# Substitutions in a nanobody against a bacterial GIY-YIG domain-containing protein

The target is a bacterial GIY-YIG domain-containing protein: MFYTYILASKRNGTLYIGVTNNLERRIYEHKNNLIPGFTLKYNIYLLVYYEQIPEINTAIKREKQLKKWNRKWKLDLIERVNPNWNDLSLNWIPASAGMTERENDNGIGF

The starting nanobody, numbered sequentially along its chain, is: QVQLQESGGGLVQPGGSLRLSCAASGFTFSNYAMSWVRQAPGEGREWVSTIFGPNDFIYYADSVKGRFTIARDNVKNTLYLLMDSLKSDDTAVYYCARQIVGRPNGFYWGQGTQVTVSS

The two are predicted to dock like this:
């Protein structure tokens, strides 16, 4: 499973778009300053949006598509599912223990 | 409360067609990516297709490309899977799914609908 994700410095802040095969590890690395570059330089650590895509080339195509979007389209995408710009990585169940179980609405993981 | 209800499965002959539906409620349907996932008896789940908003980016598994079409109707809050040229390997329970925001690998999904392709 692959993930295309958006980090923000704050609500309506500086955005970063990336792709990974392990979202939890990648976010840990960002938050602990283990990835040199743009996000470290500008303190971009809030996970505000992500998508799961089963195939790497499709995930990369999606990342490139999102990077071409103007800022307004990116903000709209985030706010459609995360209007309060919550850090979506808070209260995560770790991937090793995080088999998704059914909830009241039949939640599952992959 | 998020609810997803699949329907439209059945028994068909090889080469036949079906349209699956997923009625969604309890959330703003047009805001979320929606997926079809299938599981054959004794096998793991296979990700069949995902439609990302706003309907301009679609994923298909290689096993279904050119035969299956994902679509959504944001007025009826309904996700579709149009299945053509069905093969025996397409026999499975089909689920629609929506991501649980803030929970990686977490999805809402329904009870599923059985598709059986048999001569």
């Amino acid at each position: 499973m692959f993930y295309t994700y958006i980090l923000a410095s704050k609500r309506n802040g500086t955005l970063y778009i990336g792709v990974t095969n392990n979202l939890e590890r990648r976010i840990y690395e960002h938050k602990n300053n283990l990835i040199p570059g743009f996000t470290l330089k500008y303190n971009i650590y809030l996970l505000v949006y992500y998508e799961q895509i089963p195939e790497i080339n499709t995930a990369i195509k999606r990342e490139k598509q999102l990077k071409k979007w103007n800022r307004k389209w990116k903000l709209d995408l985030i706010e459609r599912v995360n209007p309060n710009w919550n850090d979506l990585s808070l209260n995560w169940i770790p991937a090793s223990a995080g088999m998704t179980e059914r909830e009241n609405d039949n939640g599952i993981g992959f | 409360q998020v609810q997803l209800q699949e329907s439209g499965g059945g028994l068909v002959q090889p080469g036949g067609s079906l349209r699956l539906s997923c009625a969604a409620s309890g959330f703003t349907f047009s805001n979320y990516a929606m997926s079809w996932v299938r599981q054959a008896p004794g096998e793991g789940r296979e990700w069949v297709s995902t439609i990302f908003g706003p309907n301009d980016f679609i994923y298909y598994a290689d096993s279904v490309k050119g035969r299956f079409t994902i679509a959504r109707d944001n007025v009826k809050n309904t996700l579709y899977l149009l299945m053509d040229s069905l093969k025996s390997d397409d026999t499975a329970v089909y689920y629609c799914a929506r991501q649980i925001v803030g929970r990686p690998n977490g999805f809402y999904w329904g009870q599923g609908t059985q598709v059986t392709v048999s001569s």

All structures and binding effects described here are computed predictions, not measurements.

## G106A

Binding-wise, the G106A variant is predicted to be essentially unchanged, so the starting design remains the current lead. G106, in CDR3, only grazes target Q52, and alanine finds no stable partner. Binder Q99 loses its hydrogen bond to target Y50, apparently at little cost.

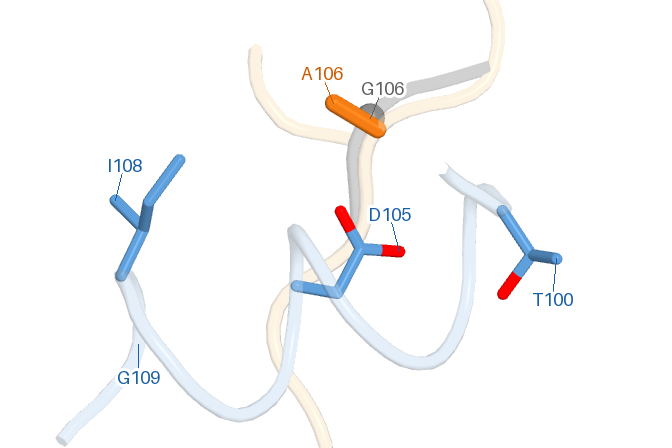
G106A near target D105, I108 and G109, with the old residue gray, the new one orange and the target blue. The close-ups each come from a single predicted structure, whose polar contacts are dashed; the text counts only contacts that most of the models share.

## G102P

With G102P in place, the binder is predicted to fall far short of the current lead. The G102 backbone hydrogen-bonds to target Y50 and W92, whereas the variant cannot be placed reliably. Proline lacks an amide hydrogen and restricts the backbone, either of which could upset this stretch of CDR3.

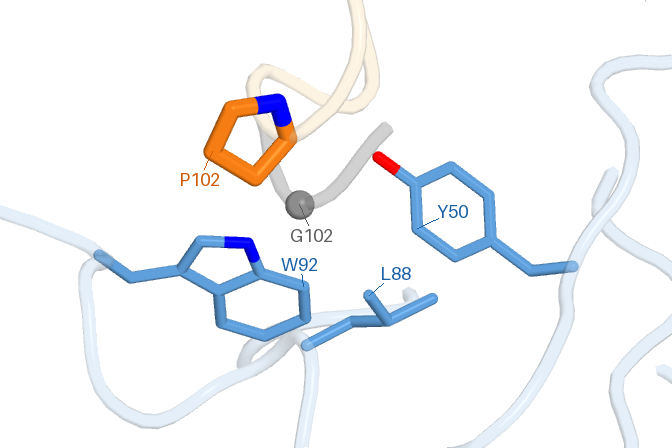
G102P with target Y50, L88 and W92.

## G102I+N105F

As a pair, G102I+N105F is expected to bind much less tightly than the current lead. I102 gives up the backbone bonds to target Y50 and W92 and rests against target V81. F105 exchanges hydrogen bonds with target Y3 and Q52 for packing against target E24 and W92. The binder shifts, and the added hydrophobic bulk seems a poor replacement for CDR3's polar contacts.

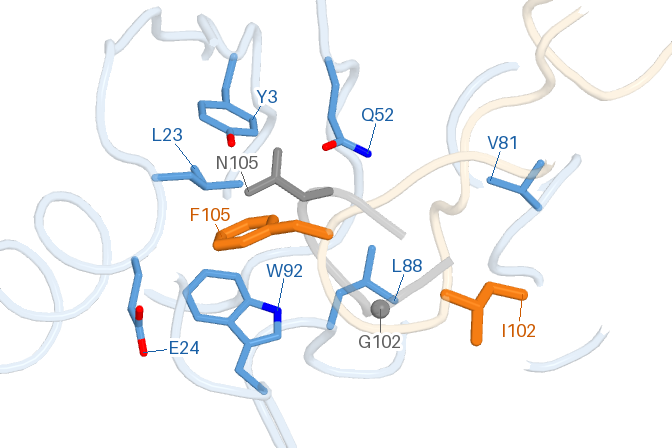
G102I+N105F among target Y3, E24, Q52, V81 and W92.

## Q99L+I100L

The Q99L+I100L variant is modelled as engaging the target far less strongly than the current lead. Both original CDR3 residues hydrogen-bond to target Y50, I100 through its backbone. No dependable complex emerges, and this result cannot divide the blame between the leucines.

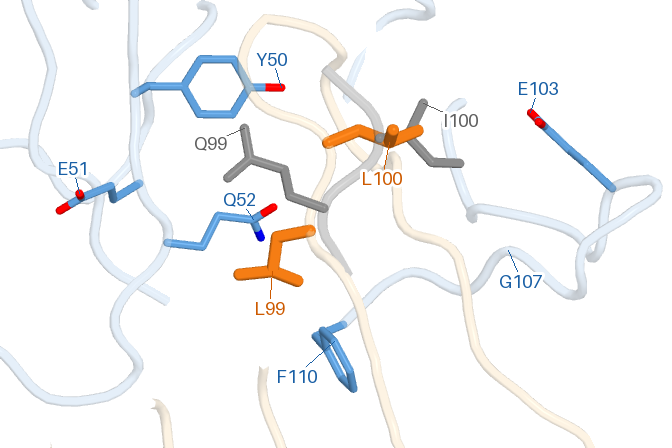
Q99L+I100L laid onto the earlier pose, near target Y50, E51 and Q52.

## Q99L

With only Q99L in place, predicted engagement is again far worse than for the current lead, so this substitution suffices to do the damage. Glutamine lies against target Y50 and hydrogen-bonds to it; with leucine, the binding mode is uncertain. Since G106A loses that bond harmlessly, glutamine's shape or general polarity may matter more than the bond itself.

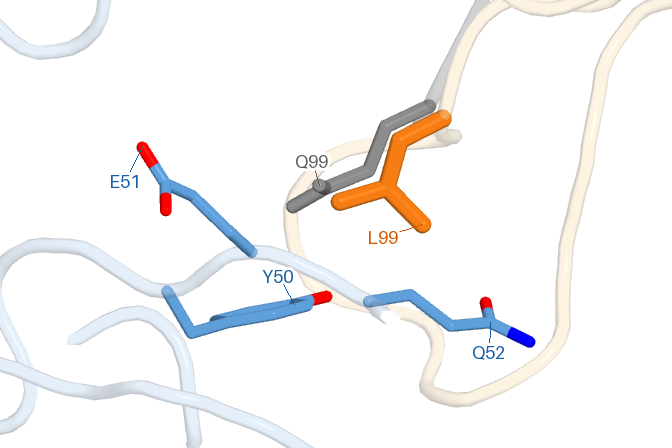
Q99L beside target Y50, E51 and Q52.

## Q99F

Predicted binding of the Q99F variant is severely impaired relative to the current lead. A phenyl ring could in principle stack on target Y50, but no convincing arrangement replaces the glutamine contacts. This target strand seems to prefer a polar neighbour here.

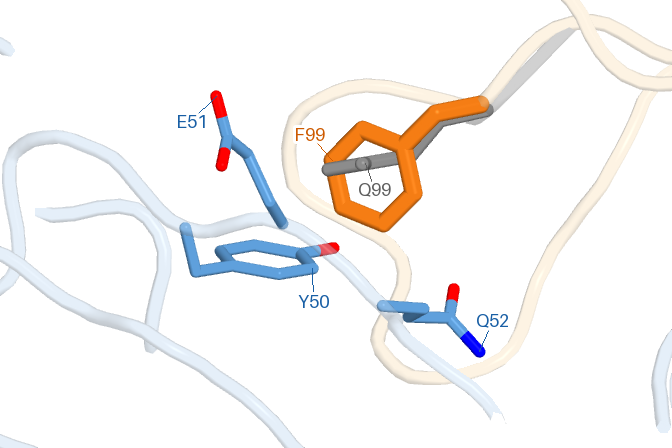
Q99F superimposed on the earlier pose, with target Y50, E51 and Q52.

## N55D

With N55D in place, the binder is predicted to outperform the current lead. N55, in CDR2, has no persistent contact, while aspartate forms a salt bridge with target R62, hydrogen-bonds to target Q65 and leans on target W69. The side chains are nearly the same size, so the new charge is the likely cause. N55D is carried forward.

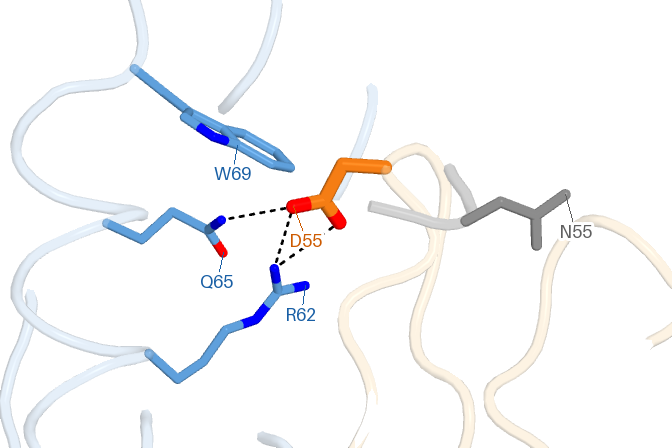
N55D with target R62, Q65 and W69.

## D55Q+F107Q

The D55Q+F107Q variant is expected to bind far less tightly than the current lead. Q55 removes the charge facing target R62, and Q107 removes the CDR3 ring lying against target Q52. Either loss could matter, but the complex is too uncertain to say.

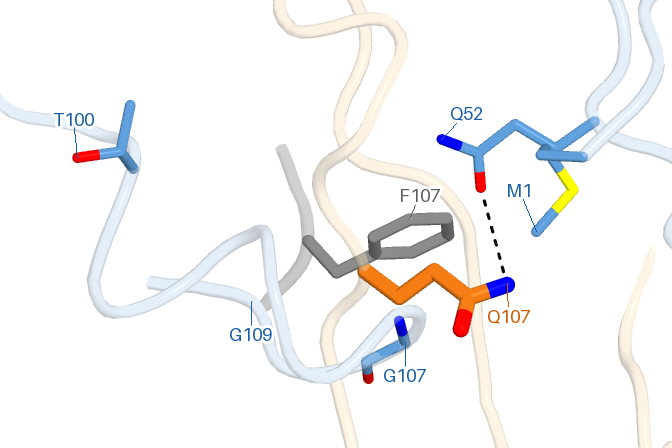
F107Q near target M1, Q52 and G107.

## Y59H+G106S

In the prediction, Y59H+G106S engages the target less strongly than the current lead. H59, in CDR2, keeps tyrosine's neighbours, target P54, E55 and T58, while S106 loses a glancing contact with target Q52. The binder moves, and its framework R45 leaves target F110. The smaller ring may cover its patch less well, though the contacts do not single out a cause.

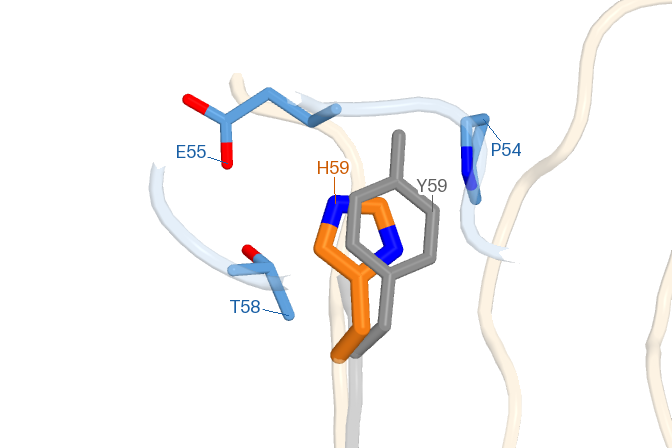
Y59H against target P54, E55 and T58.

## F52V+Y59E

With F52V+Y59E in place, computed engagement is far worse than for the current lead. Two CDR2 rings disappear: F52 from target E51 and I53, and Y59 from target P54, E55 and T58. No trustworthy pose remains. Lost packing is a plausible reason, as is repulsion between the new glutamate and target E55.

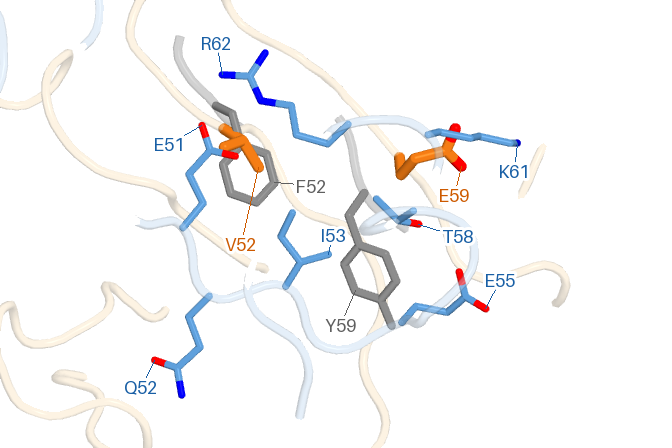
F52V+Y59E with target E51, I53, E55 and T58.

## Y32P

Binding-wise, Y32P is predicted to be badly impaired against the current lead. Y32, in CDR1, rests on target V81, and the variant has no well-defined placement. Proline removes the ring and may also distort the loop.

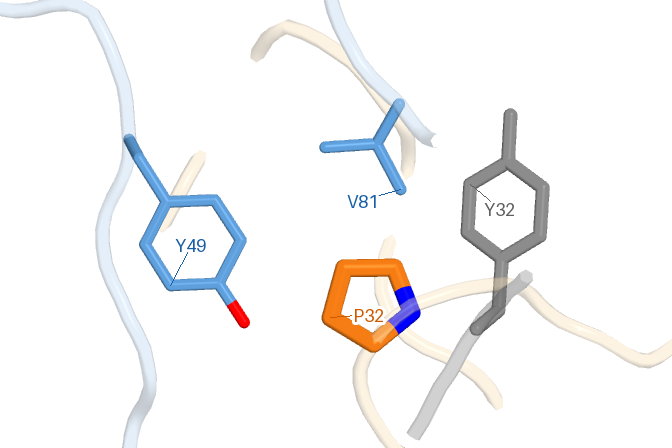
Y32P laid onto the earlier pose, beside target Y49 and V81.

## N31D+D55G

Carrying N31D+D55G, the binder is predicted to underperform the current lead by a wide margin. N31, in CDR1, hydrogen-bonds to the backbone and side chain of target R80. Aspartate might seem suited to that arginine, but G55 also removes the side chain contacting target R62, Q65 and W69. The pose is unresolved, and the two effects cannot be separated.

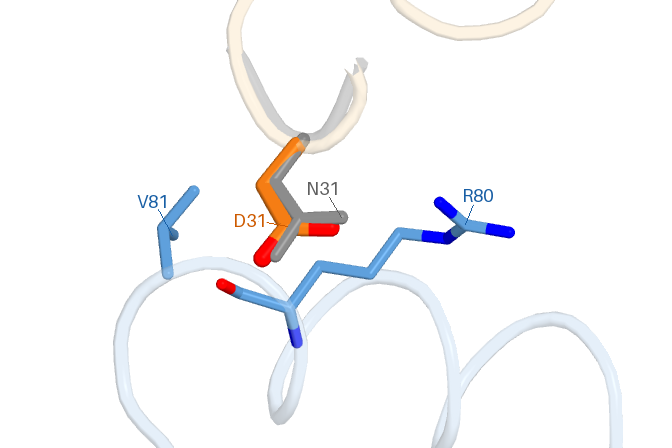
N31D superimposed on the earlier pose, with target R80 and V81.

## I100N+N105L

Taken together, I100N+N105L is expected to bind about as tightly as the current lead, and is not kept. N100 makes a backbone hydrogen bond to target Y50, which I100 only brushes in the current lead. L105 trades hydrogen bonds with target Y3 and Q52 for packing against target Y3, E24 and Y50. As the pose adjusts, binder Q99 and G106 gain hydrogen bonds to target Q52, which may compensate.

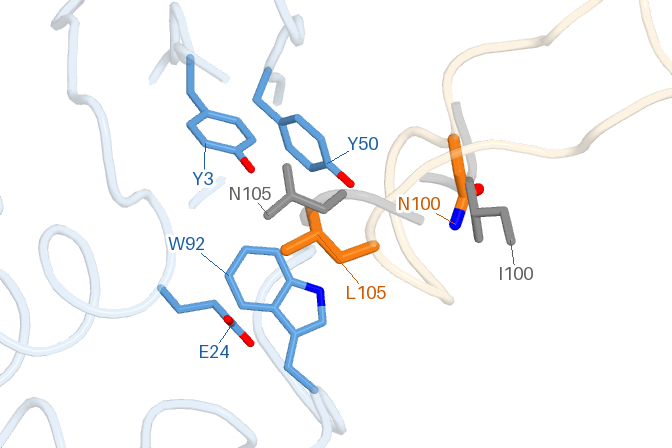
I100N+N105L with target Y3, E24, Y50 and W92, the old binder laid onto the new pose.

## N31S+Q99E

The N31S+Q99E variant is computed to engage the target less strongly than the current lead. S31 still touches target R80 but loses asparagine's hydrogen bonds to it. E99 gains hydrogen bonds to target Q52 while giving up packing on target Y50. The losses may outweigh the gains, or the new charge may sit poorly near target E51.

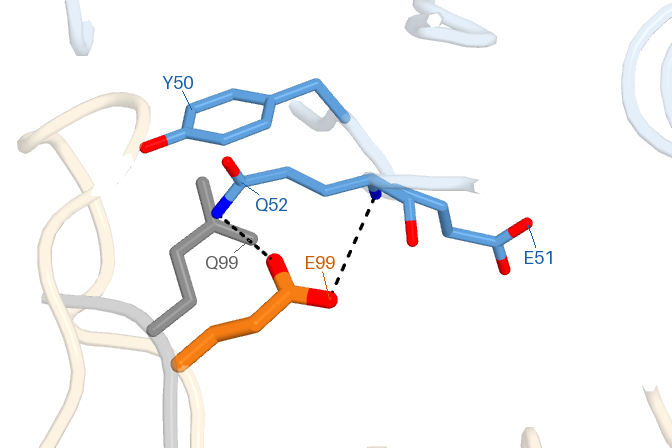
Q99E beside target Y50, E51 and Q52.

## D55R+F57L

With D55R+F57L in place, the target is predicted to be held far less well than by the current lead. R55 abandons target R62, Q65 and W69 for target W73, plausibly because the two arginines repel. L57 keeps phenylalanine's contacts with target T58, K61 and R62 but no longer reaches Q65 on the same helix. The pose also shifts.

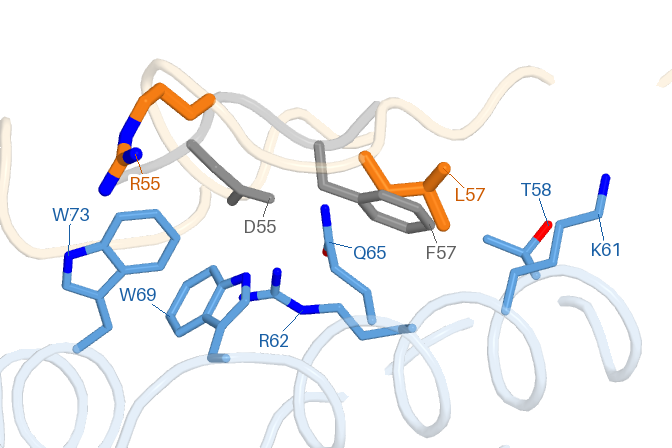
D55R+F57L with target T58, K61, R62, Q65, W69 and W73.

## Q99W+I100N

Modelled binding of Q99W+I100N is greatly impaired compared with the current lead. Q99 fits against target Y50 and Q52, I100 skims target Y50, and their replacements yield no credible complex. Tryptophan is the likelier culprit, since I100N is tolerated alongside N105L and other hydrophobic residues at 99 fare badly.

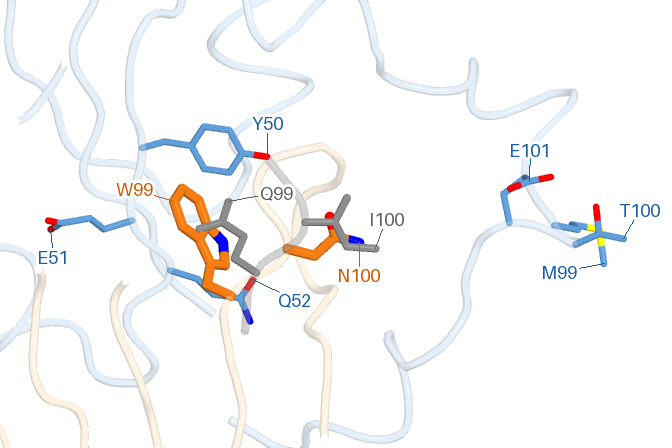
Q99W+I100N near target Y50, E51 and Q52.

## A33P+G53T

With A33P+G53T in place, the binder is predicted to surpass the current lead, and both substitutions are carried forward. A33, in CDR1, has no lasting contact, while proline lightly touches target Y49 and E51. In CDR2, G53 only grazes target R62 and L77; threonine packs against target L77 and R80 and makes a backbone hydrogen bond to target R62.

The binder resettles, its S30 backbone gaining a hydrogen bond to target R80 as its N31 loses one. Binder P54 leaves that arginine, and even the salt bridge from D55 to target R62 goes. Better filling of the space beside the target helices may repay these losses, though neither substitution can be credited alone.

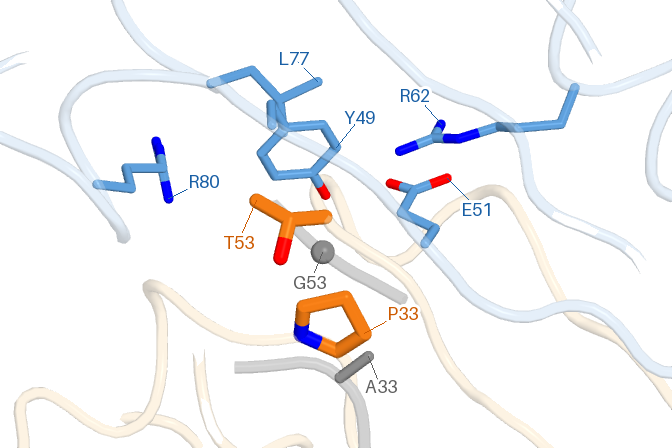
A33P+G53T with target Y49, E51, R62, L77 and R80.

## F52Y+N105G

The F52Y+N105G variant is expected to bind more tightly than the current lead, and replaces it. Y52 preserves the ring's packing on target E51 and I53 and adds a hydrogen bond to the target Q52 backbone. G105 surrenders hydrogen bonds with target Y3 and Q52, while binder P104 gains contact with target Y50. The new hydroxyl, a more pliable CDR3, or both could be responsible.

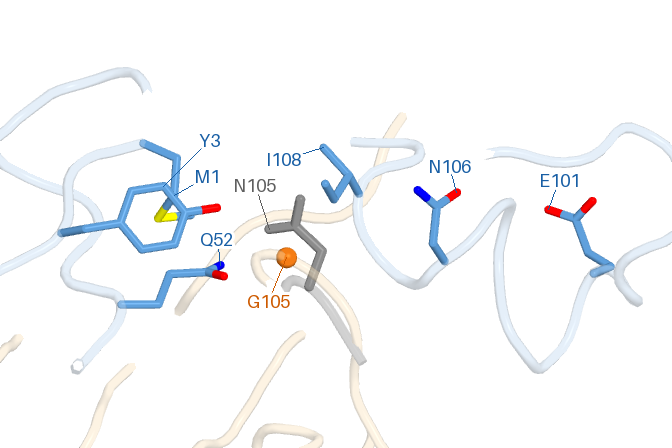
N105G near target M1, Y3 and Q52.

## Y52S+F107N

The Y52S+F107N variant is predicted to engage the target far less strongly than the current lead. S52 hydrogen-bonds to target E51 and N107 to target Q52, but the packing of both rings is gone. The binder shifts, taking its W47 off target M1 and its T53 off target L77 and R80. Small polar groups apparently cannot replace this pair of aromatic surfaces.

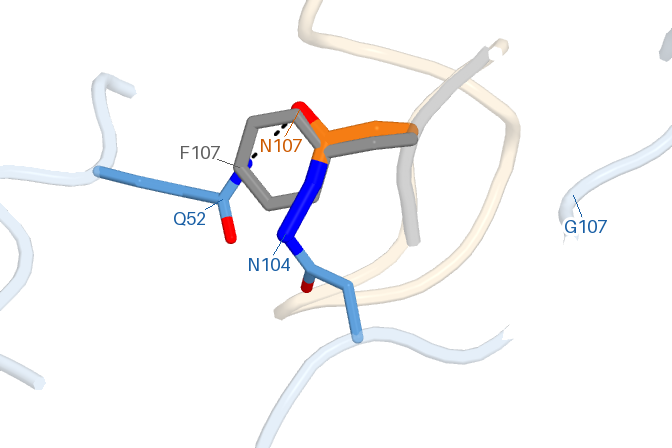
F107N with target Q52, N104 and G107.

## The design carrying A33P+F52Y+G53T+N55D+N105G

The best design overall has a confidently modelled interface and is predicted to bind far better than the starting nanobody: QVQLQESGGGLVQPGGSLRLSCAASGFTFSNYPMSWVRQAPGEGREWVSTIYTPDDFIYYADSVKGRFTIARDNVKNTLYLLMDSLKSDDTAVYYCARQIVGRPGGFYWGQGTQVTVSS

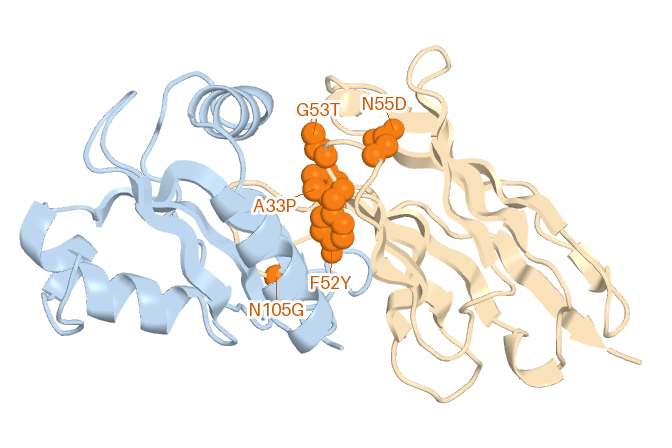
The final complex, with the target pale blue, the binder pale orange and the side chains that differ from the start as orange spheres.

## What this target wants from a binder

The predictions favor a CDR3 that grips target Y50 through Q99 and the backbone of I100, G102 and R103, with binder P104 nestled among target Y3, L23, Y50 and W92. Glutamine is the best residue tried at 99, and glycine at 102. Position 105 is more forgiving, accepting leucine or glycine in the pairs tested.

Elsewhere, they favor aromatic rings: Y32 on target V81, Y52 on target E51 and I53, F57 and Y59 around target T58, and F107 on target Q52, although most of that evidence comes from paired substitutions. Binder N31 supplies a polar contact with target R80, and P33 with T53 is favored as a pair. Aspartate is the preferred residue tried at 55, though its salt bridge does not persist in the final model.

The changes to avoid, by these predictions, are hydrophobic side chains at binder position 99, proline at 32 or 102, and replacing the interface rings with smaller or charged residues.